Side-chain replacements in a minibinder against a PhnB-like domain-containing protein

The starting design was a three-helix minibinder of 66 residues, set against the strands of a PhnB-like domain-containing protein and an adjoining loop and helix. All structures and outcomes described here were computed predictions, untested by experiment.

Target sequence: MRIEPYLQFNGNCAQALDYYRQHLGGDNLCLMPYRGSPAQDQVKEDWYDKIMHGSVQLGSTMLMGSDGGCTEDGAKGMHGCSICLSVDTPAEAERVFSALARDGTIQMALEETFWAQRFGMLKDQFGVAWMINCEKKPA

Starting design: SDAAADRLGRKMREWLVEQLREGGYSIEELRRALMSVMINFNFSPEQIRRQTALLARAYEAYRRSQ

Co-folded model of the target and the binder:
Amino acid sequence: MRIEPYLQFNGNCAQALDYYRQHLGGDNLCLMPYRGSPAQDQVKEDWYDKIMHGSVQLGSTMLMGSDGGCTEDGAKGMHGCSICLSVDTPAEAERVFSALARDGTIQMALEETFWAQRFGMLKDQFGVAWMINCEKKPA
Amino acid sequence: SDAAADRLGRKMREWLVEQLREGGYSIEELRRALMSVMINFNFSPEQIRRQTALLARAYEAYRRSQ
Repeated sequence: MRIEPYLQFNGNCAQALDYYRQHLGGDNLCLMPYRGSPAQDQVKEDWYDKIMHGSVQLGSTMLMGSDGGCTEDGAKGMHGCSICLSVDTPAEAERVFSALARDGTIQMALEETFWAQRFGMLKDQFGVAWMINCEKKPA
Repeated sequence: SDAAADRLGRKMREWLVEQLREGGYSIEELRRALMSVMINFNFSPEQIRRQTALLARAYEAYRRSQ
């Protein structure tokens, strides 16, 4: 059993997924625009190059997303959830936190806590909320 | 509406076959994209079942023609 997130972006899905590929060690980037797709007629011309469906493999997890149909709900952005990115070392936590925080908003600085070697929270430049966690090793 | 879902469904089946001929995407990628379309454009559960069955038939017909 596994869980694979599907994120709704509002026009920046391609940029977001490619950013995660570059900076989170992703592979198998897949970007399918509305142009030439079965859903082309469901969107306006200025949305044709936006993403009908996209995905990137991040370790054992596939992160998926789309630019919805340019609706009022899409313009409100993502709410009420966060992605927890678990990493194996404090150095990896520092690297990924810095990359995701670029042009974003830090909600909780990445620091050692009593439950984690590193923990921090941010909303990235694409509107995605992240928690970065490097657990303490068991005794 | 059912009529709008059926029109989009025909475009989905045509696109599926076109993409299979071009060979740029795996069947799993195409399946995920088509499910995304049905969800994002508010197909009812009944329409999702119907269009998924029709997509499966189109895929099987393509496979047999190879």

In the binder's first helix, Leu8, Lys11, Met12 and Trp15 gathered around target Pro38, and Lys11 formed a salt bridge with target Asp41. Tyr25, in the following loop, rested on target Cys30 and Met32. The second helix lay across the strands, with Ala33 against target Met32 and His53, and extended to Phe41 beside target Tyr34, Ala39 and Gln42. Each step altered the current lead, the best design up to that point. Residues belong to the binder unless marked as the target's.

1. Modeling suggested that, on changing lysine 11 to arginine, glutamate 29 to valine and phenylalanine 41 to tyrosine, the binder lost affinity. The variant could not be placed reliably, so the fate of the salt bridge to target Asp41 was unknown, and no single replacement could be blamed.

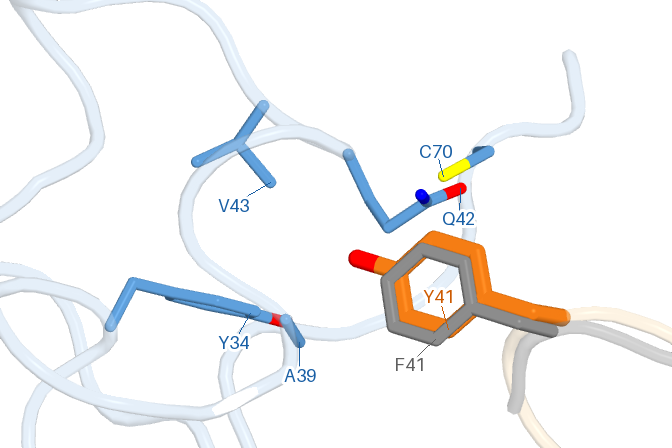
Phenylalanine 41 to tyrosine near target Tyr34, Ala39 and Gln42, with the old side chain gray, the new one orange and target residues blue. In every panel, a dashed line is a polar contact in that particular model; the text goes by what most predictions agree on, which may be fewer bonds.

2. The variant changing lysine 11 to tyrosine, glutamate 29 to histidine and alanine 33 to isoleucine was greatly impaired in predicted binding. Its position was uncertain. Tyrosine could not supply the charge of Lys11, and branched isoleucine may have been too large for the space against target Met32 and His53.

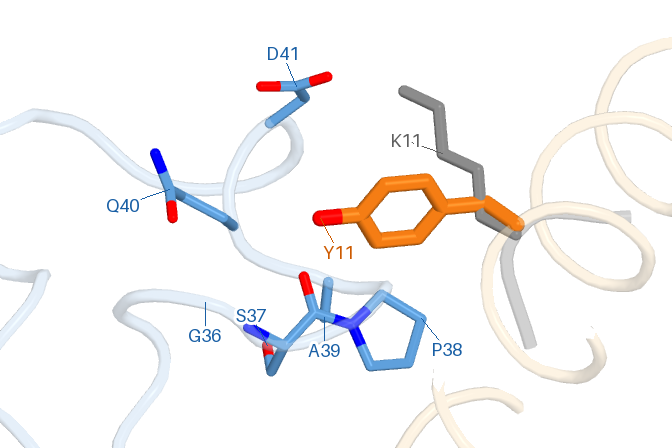
Lysine 11 to tyrosine, overlaid on the earlier design's pose, near target Pro38 and Asp41.

3. There was reason to expect that changing leucine 8 to methionine and phenylalanine 41 to serine left binding about the same. Met8 kept the contacts with target Pro38 and Gln42, while Ser41 traded aromatic packing for a hydrogen bond to target Gln42, perhaps an even exchange. The starting design remained the current lead.

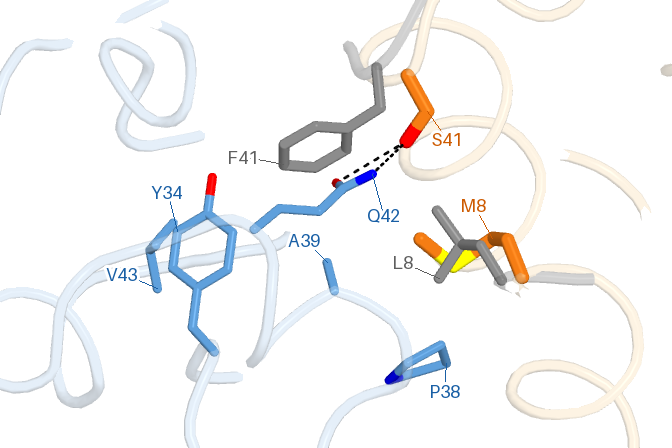
Leucine 8 to methionine and phenylalanine 41 to serine, with target Tyr34, Pro38 and Gln42.

4. With tyrosine 25 changed to leucine and leucine 30 to isoleucine, predicted binding went down. Tyr25 had covered target Cys30 and Met32, whereas Leu30 had only grazed the latter. Loss of the ring was thus a plausible cause, although no dependable complex emerged to support this.

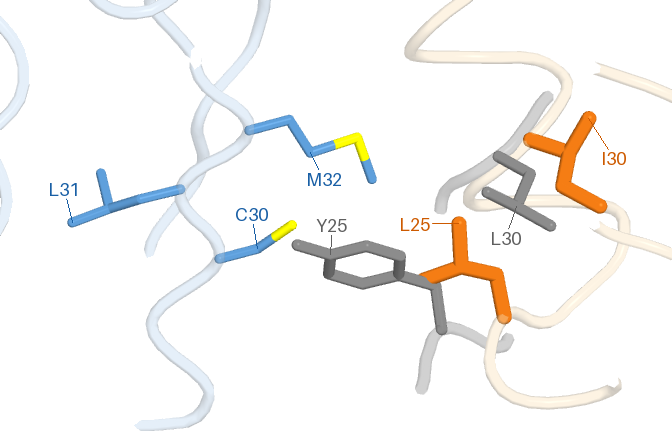
Tyrosine 25 to leucine and leucine 30 to isoleucine, beside target Cys30, Leu31 and Met32.

5. When glutamate 29 was changed to asparagine and arginine 32 to lysine, predicted binding went up. Glu29 had scarcely reached the surface, but the shorter, neutral Asn29 packed against target Cys30 and His53 and hydrogen-bonded to target His53 and Ser55. Arg32 had lain on target Met62, near the like charge of target Arg2; Lys32 lay instead on target His53 and Met64, possibly easing repulsion. Trp15 gained a hydrogen bond to the backbone of target Gly36, while the Lys11 salt bridge disappeared. Both replacements were carried forward.

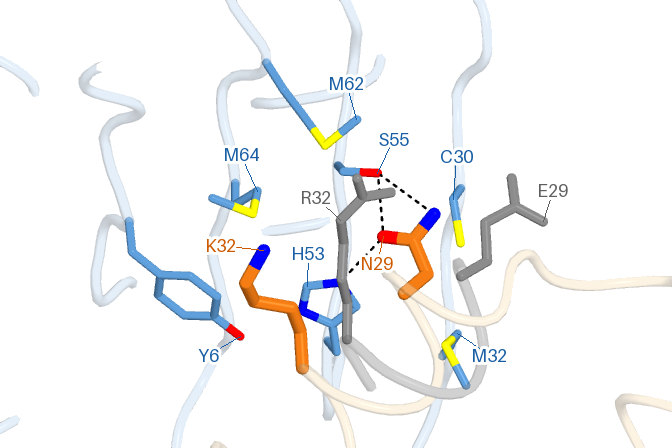
Glutamate 29 to asparagine and arginine 32 to lysine, with target Cys30, His53, Ser55, Met62 and Met64.

6. Modeling suggested that changing methionine 12 to leucine, asparagine 29 to glutamate and alanine 61 to glutamate cost the binder affinity. Leu12 still touched target Pro38, and position 61 lay outside the interface. The likeliest cause was the loss of the Asn29 hydrogen bonds, which salt bridges from Lys11 to target Asp41 and Lys32 to target Glu4 apparently failed to offset.

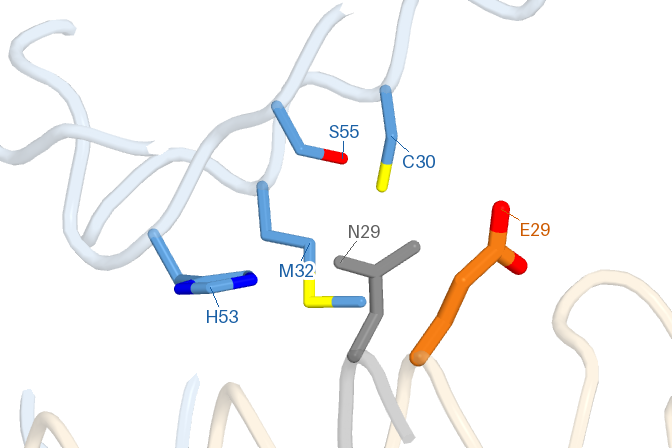
Asparagine 29 to glutamate, facing target Cys30, His53 and Ser55.

7. In terms of computed binding, the variant changing methionine 12 to tyrosine and tyrosine 25 to leucine was impaired. Tyr12 stayed on target Pro38, but Leu25 held only target Met32 and no longer reached target Cys30. Leu8, Trp15 and Ser36 also lost contacts, suggesting a wider loosening, even though the same salt bridges appeared as in step 6.

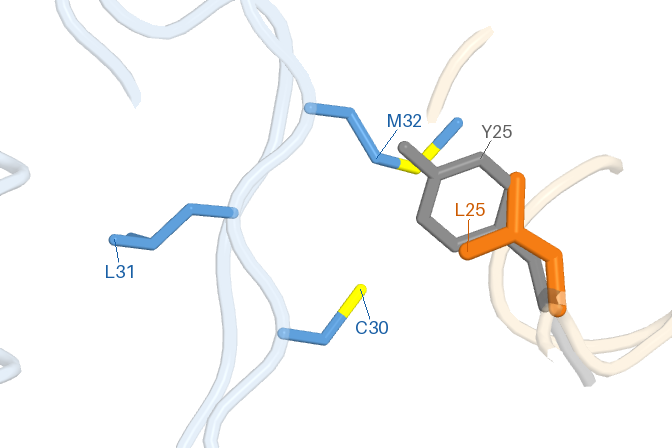
Tyrosine 25 to leucine, next to target Cys30, Leu31 and Met32.

8. Changing tyrosine 25 to valine and asparagine 29 to histidine was expected to weaken binding. The short Val25 made no lasting contact, and His29 touched target Cys30 without the hydrogen bonds to target His53 and Ser55. Either loss could have accounted for the result.

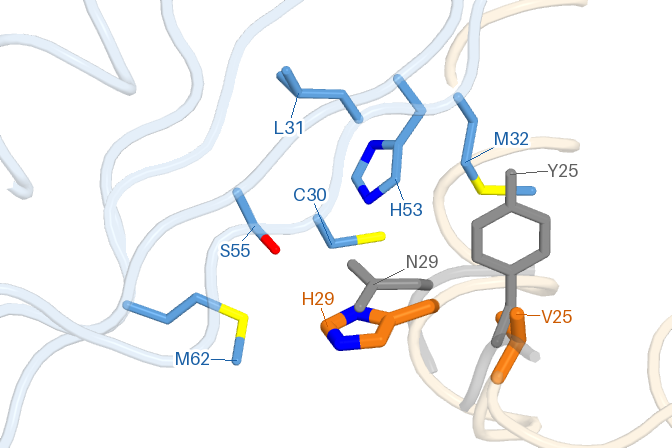
Asparagine 29 to histidine and tyrosine 25 to valine, with target Cys30, Met32, His53 and Ser55.

9. With alanine 33 changed to valine, asparagine 40 to leucine and phenylalanine 41 to asparagine, predicted binding fell sharply. No trustworthy arrangement was found. Leucine could not reproduce the hydrogen bond from Asn40 to target Gln8, the ring against target Tyr34 was gone, and valine may have crowded target Met32 and His53.

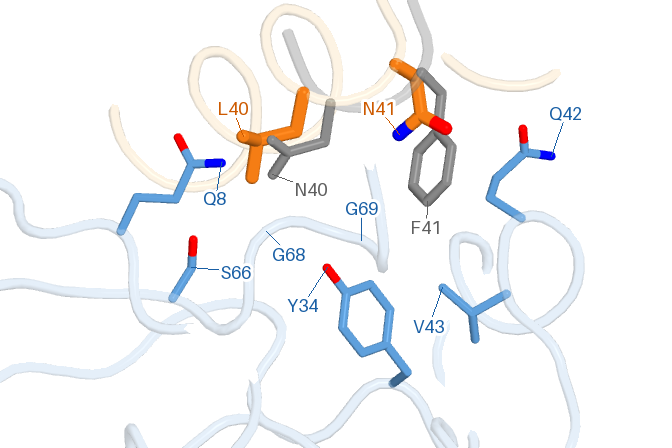
Asparagine 40 to leucine and phenylalanine 41 to asparagine, near target Gln8, Tyr34 and Gln42.

10. When tyrosine 25 was changed to lysine, lysine 32 to arginine and threonine 52 to serine, computed binding dropped steeply. The binder's placement was unresolved. Lysine probably suited the nonpolar patch at target Cys30 and Met32 poorly, and arginine may have revived the repulsion from target Arg2. Thr52 had made no stable contact.

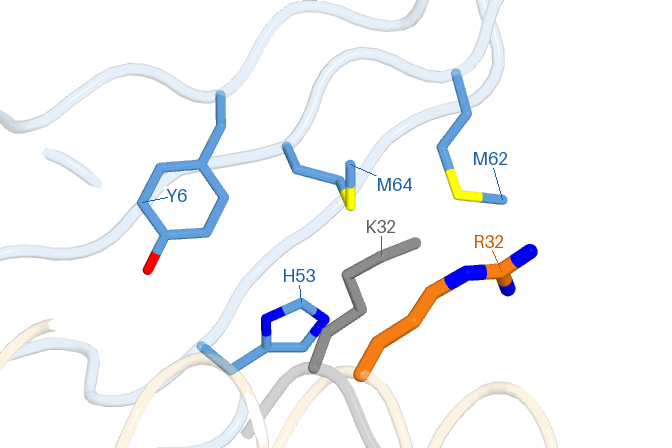
Lysine 32 to arginine, among target Tyr6, His53, Met62 and Met64.

11. Modeling suggested that, on changing lysine 11 to aspartate, threonine 52 to serine and alanine 56 to aspartate, the binder gained affinity. Asp11 touched target Pro38 as lysine had, and the other two positions stayed off the interface. Met12 newly reached target Ala39 and Met52, while Val37 lost the latter. These shifts did not clearly explain the gain. All three replacements entered the current lead.

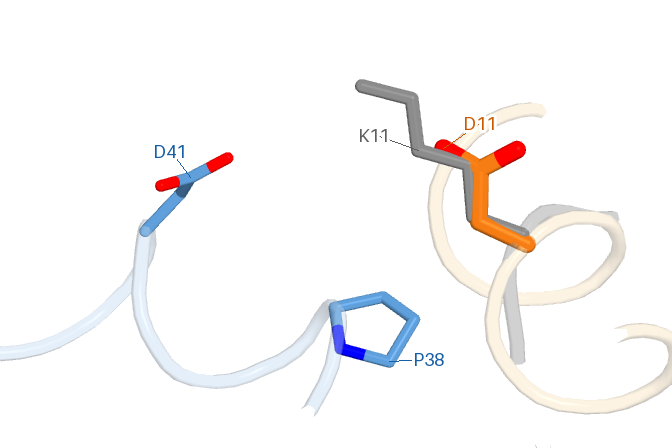
Lysine 11 to aspartate, beside target Pro38 and Asp41.

12. The variant changing tyrosine 59 to phenylalanine and arginine 63 to leucine showed improved predicted binding. Neither of these third-helix positions steadily touched the target before or after. Val37 regained its contact with target Met52, but any link to these more hydrophobic side chains was presumably indirect. Both were retained.

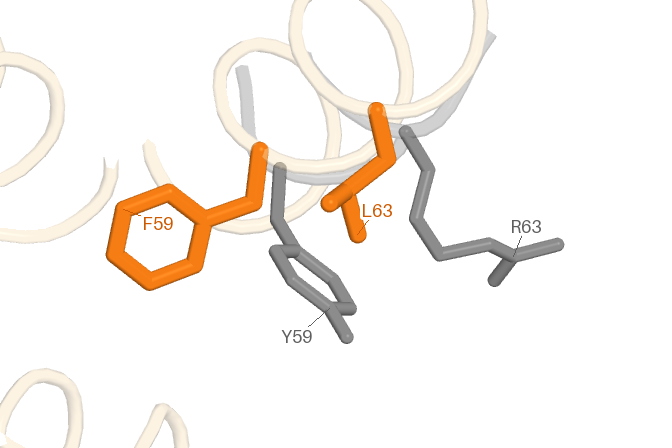
Tyrosine 59 to phenylalanine and arginine 63 to leucine, with no target residue near enough to show.

13. There was reason to expect that changing tryptophan 15 to phenylalanine and tyrosine 25 to phenylalanine made binding weaker. Phe15 kept target Ser37 and Pro38 but lost target Met32, Met52 and the hydrogen bond to target Gly36. Phe25 preserved the packing but lacked the hydroxyl with which Tyr25 had by then bonded to the backbone of target Leu31. Ring size and polar groups may both have mattered.

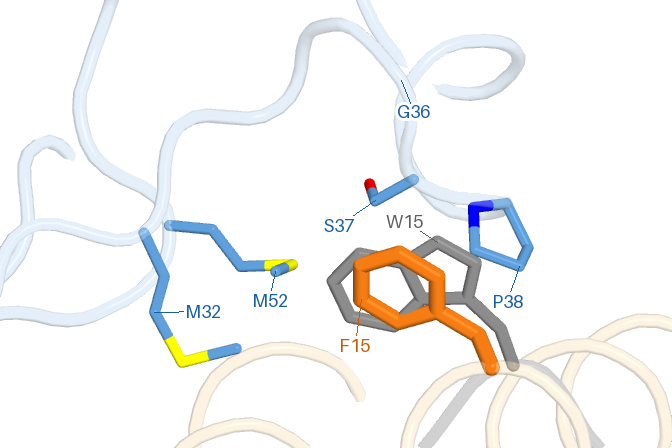
Tryptophan 15 to phenylalanine, with target Met32, Gly36, Pro38 and Met52.

14. With leucine 8 changed to methionine, tyrosine 25 to asparagine and lysine 32 to leucine, modeled binding fell greatly. Met8, tolerated in step 3, added a contact with target Ala39. The likelier causes were Asn25, which merely brushed target Cys30 and Met32, and Leu32, which kept target His53 but lost target Met64.

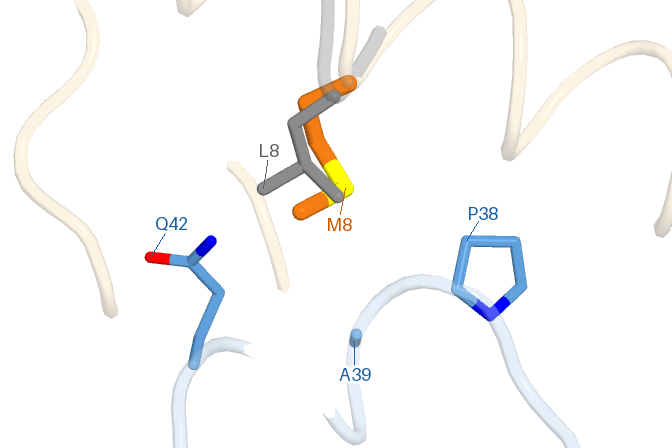
Leucine 8 to methionine, near target Pro38, Ala39 and Gln42.

15. When serine 36 was changed to glycine and phenylalanine 41 to histidine, predicted binding went down. Gly36 lost the hydrogen bond to the backbone of target Met52 and may have loosened the helix. His41 kept target Gln42 but lost target Tyr34, Val43 and Gly69. Since serine had been tolerated at position 41, glycine was the more suspect replacement.

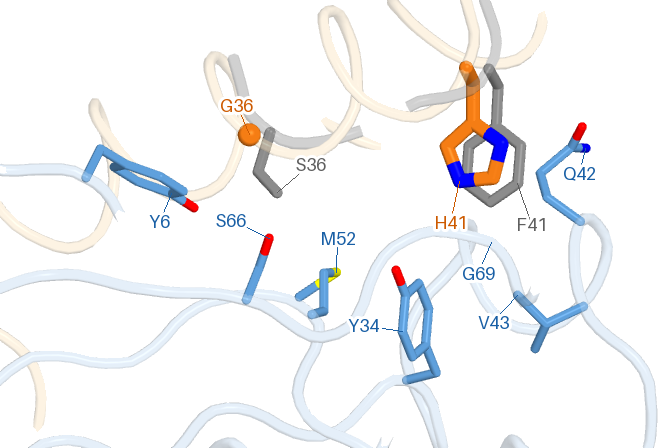
Phenylalanine 41 to histidine and serine 36 to glycine, with target Tyr6, Tyr34, Gln42 and Met52.

16. Modeling suggested that changing alanine 53, leucine 54 and alanine 61 each to glutamate raised affinity. All three lay in the third helix without persistent target contacts, and the unchanged interface offered no explanation. The added negative charge may have acted on the binder's own structure. This variant became the current lead.

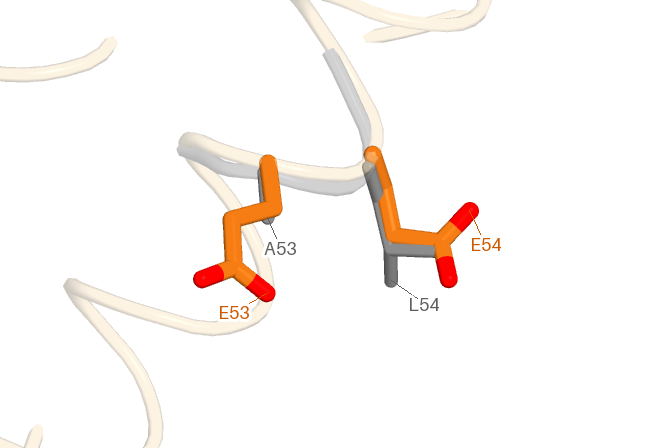
Alanine 53 to glutamate and leucine 54 to glutamate, with no target residue close enough to draw.

17. The variant changing methionine 12 to isoleucine, alanine 33 to glutamine and serine 36 to asparagine was severely impaired in predicted binding. It could not be positioned with confidence. Larger side chains at positions 33 and 36 may have pushed the second helix off the strands, and isoleucine may have fitted target Pro38 and Met52 less well than flexible methionine.

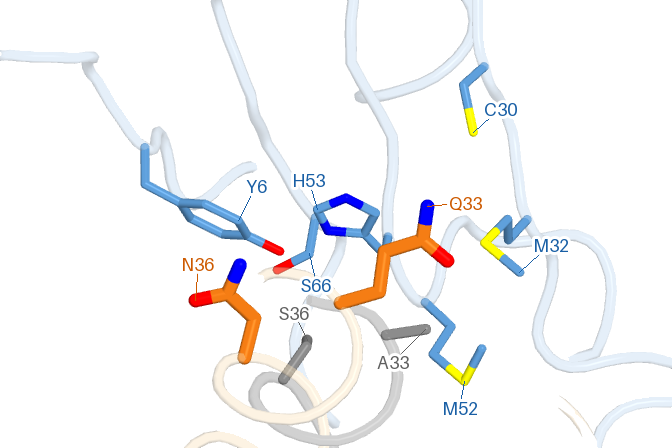
Alanine 33 to glutamine and serine 36 to asparagine, opposite target Tyr6, Met32, Met52 and His53.

18. Changing leucine 16 to proline and leucine 30 to glycine was expected to make binding far weaker. No reliable complex was obtained. Both leucines had only skimmed target Met32, so damage to the fold seemed the likelier explanation, as proline interrupts a helix's backbone hydrogen bonds and glycine favors disorder.

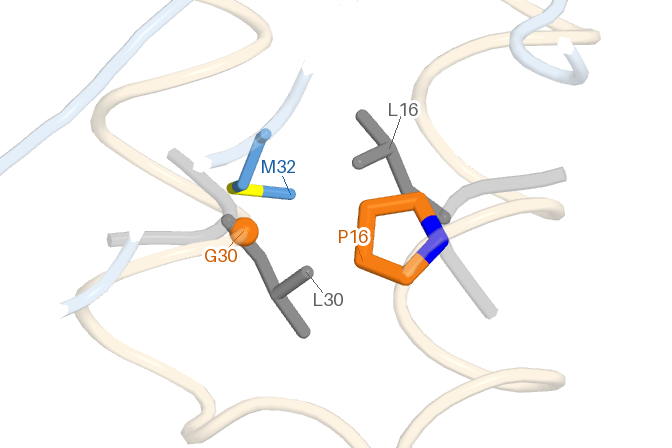
Leucine 30 to glycine and leucine 16 to proline, near target Met32.

19. With aspartate 11 changed to glutamine, asparagine 29 to aspartate and alanine 33 to lysine, predicted binding dropped sharply. The binding mode was left undefined. Aspartate lacked the amide that Asn29 had presented to target His53 and Ser55, and a long, charged lysine probably could not fit where Ala33 had.

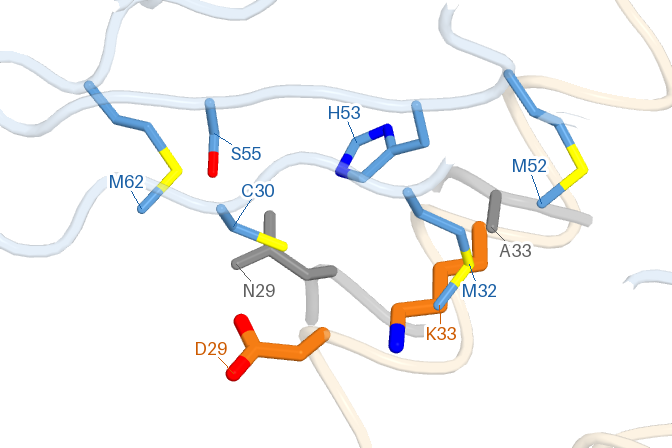
Asparagine 29 to aspartate and alanine 33 to lysine, with target Met32, His53 and Ser55.

The best design overall came from step 16. It combined the replacements of steps 5, 11, 12 and 16, had a confidently modeled interface, and was predicted to bind far better than the starting design.

Final design: SDAAADRLGRDMREWLVEQLREGGYSIENLRKALMSVMINFNFSPEQIRRQSEELDRAFEEYLRSQ

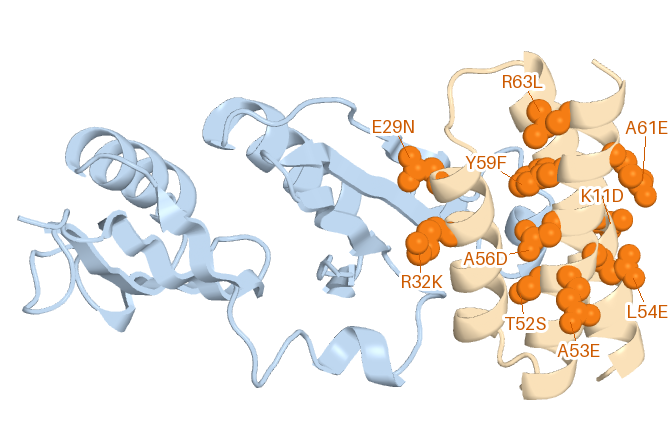
The final complex, with the target pale blue, the binder pale orange and side chains differing from the start as orange spheres.

The predictions favored a binder that surrounded target Pro38 with Leu8, Met12 and Trp15 and covered target Cys30 and Met32 with Tyr25. Positions 15 and 25 appeared to need aromatic side chains that could also hydrogen-bond to the target's backbone. Along the second helix, the preferred residues were a neutral amide at 29 for target His53 and Ser55, lysine at 32 to reach target Met64, alanine at 33, and serine at 36 for the backbone of target Met52. Val37, Asn40 and Phe41 completed the interface, although the ring at 41 was not always required. Neither was a salt bridge from position 11, and several retained replacements, many of them acidic, lay outside the interface in the third helix.

The predictions argued against replacing Tyr25, enlarging Ala33, giving up the Asn29 hydrogen bonds, or putting proline or glycine into the contacting helices. Because every step combined replacements, each of these preferences remained an inference about the individual position.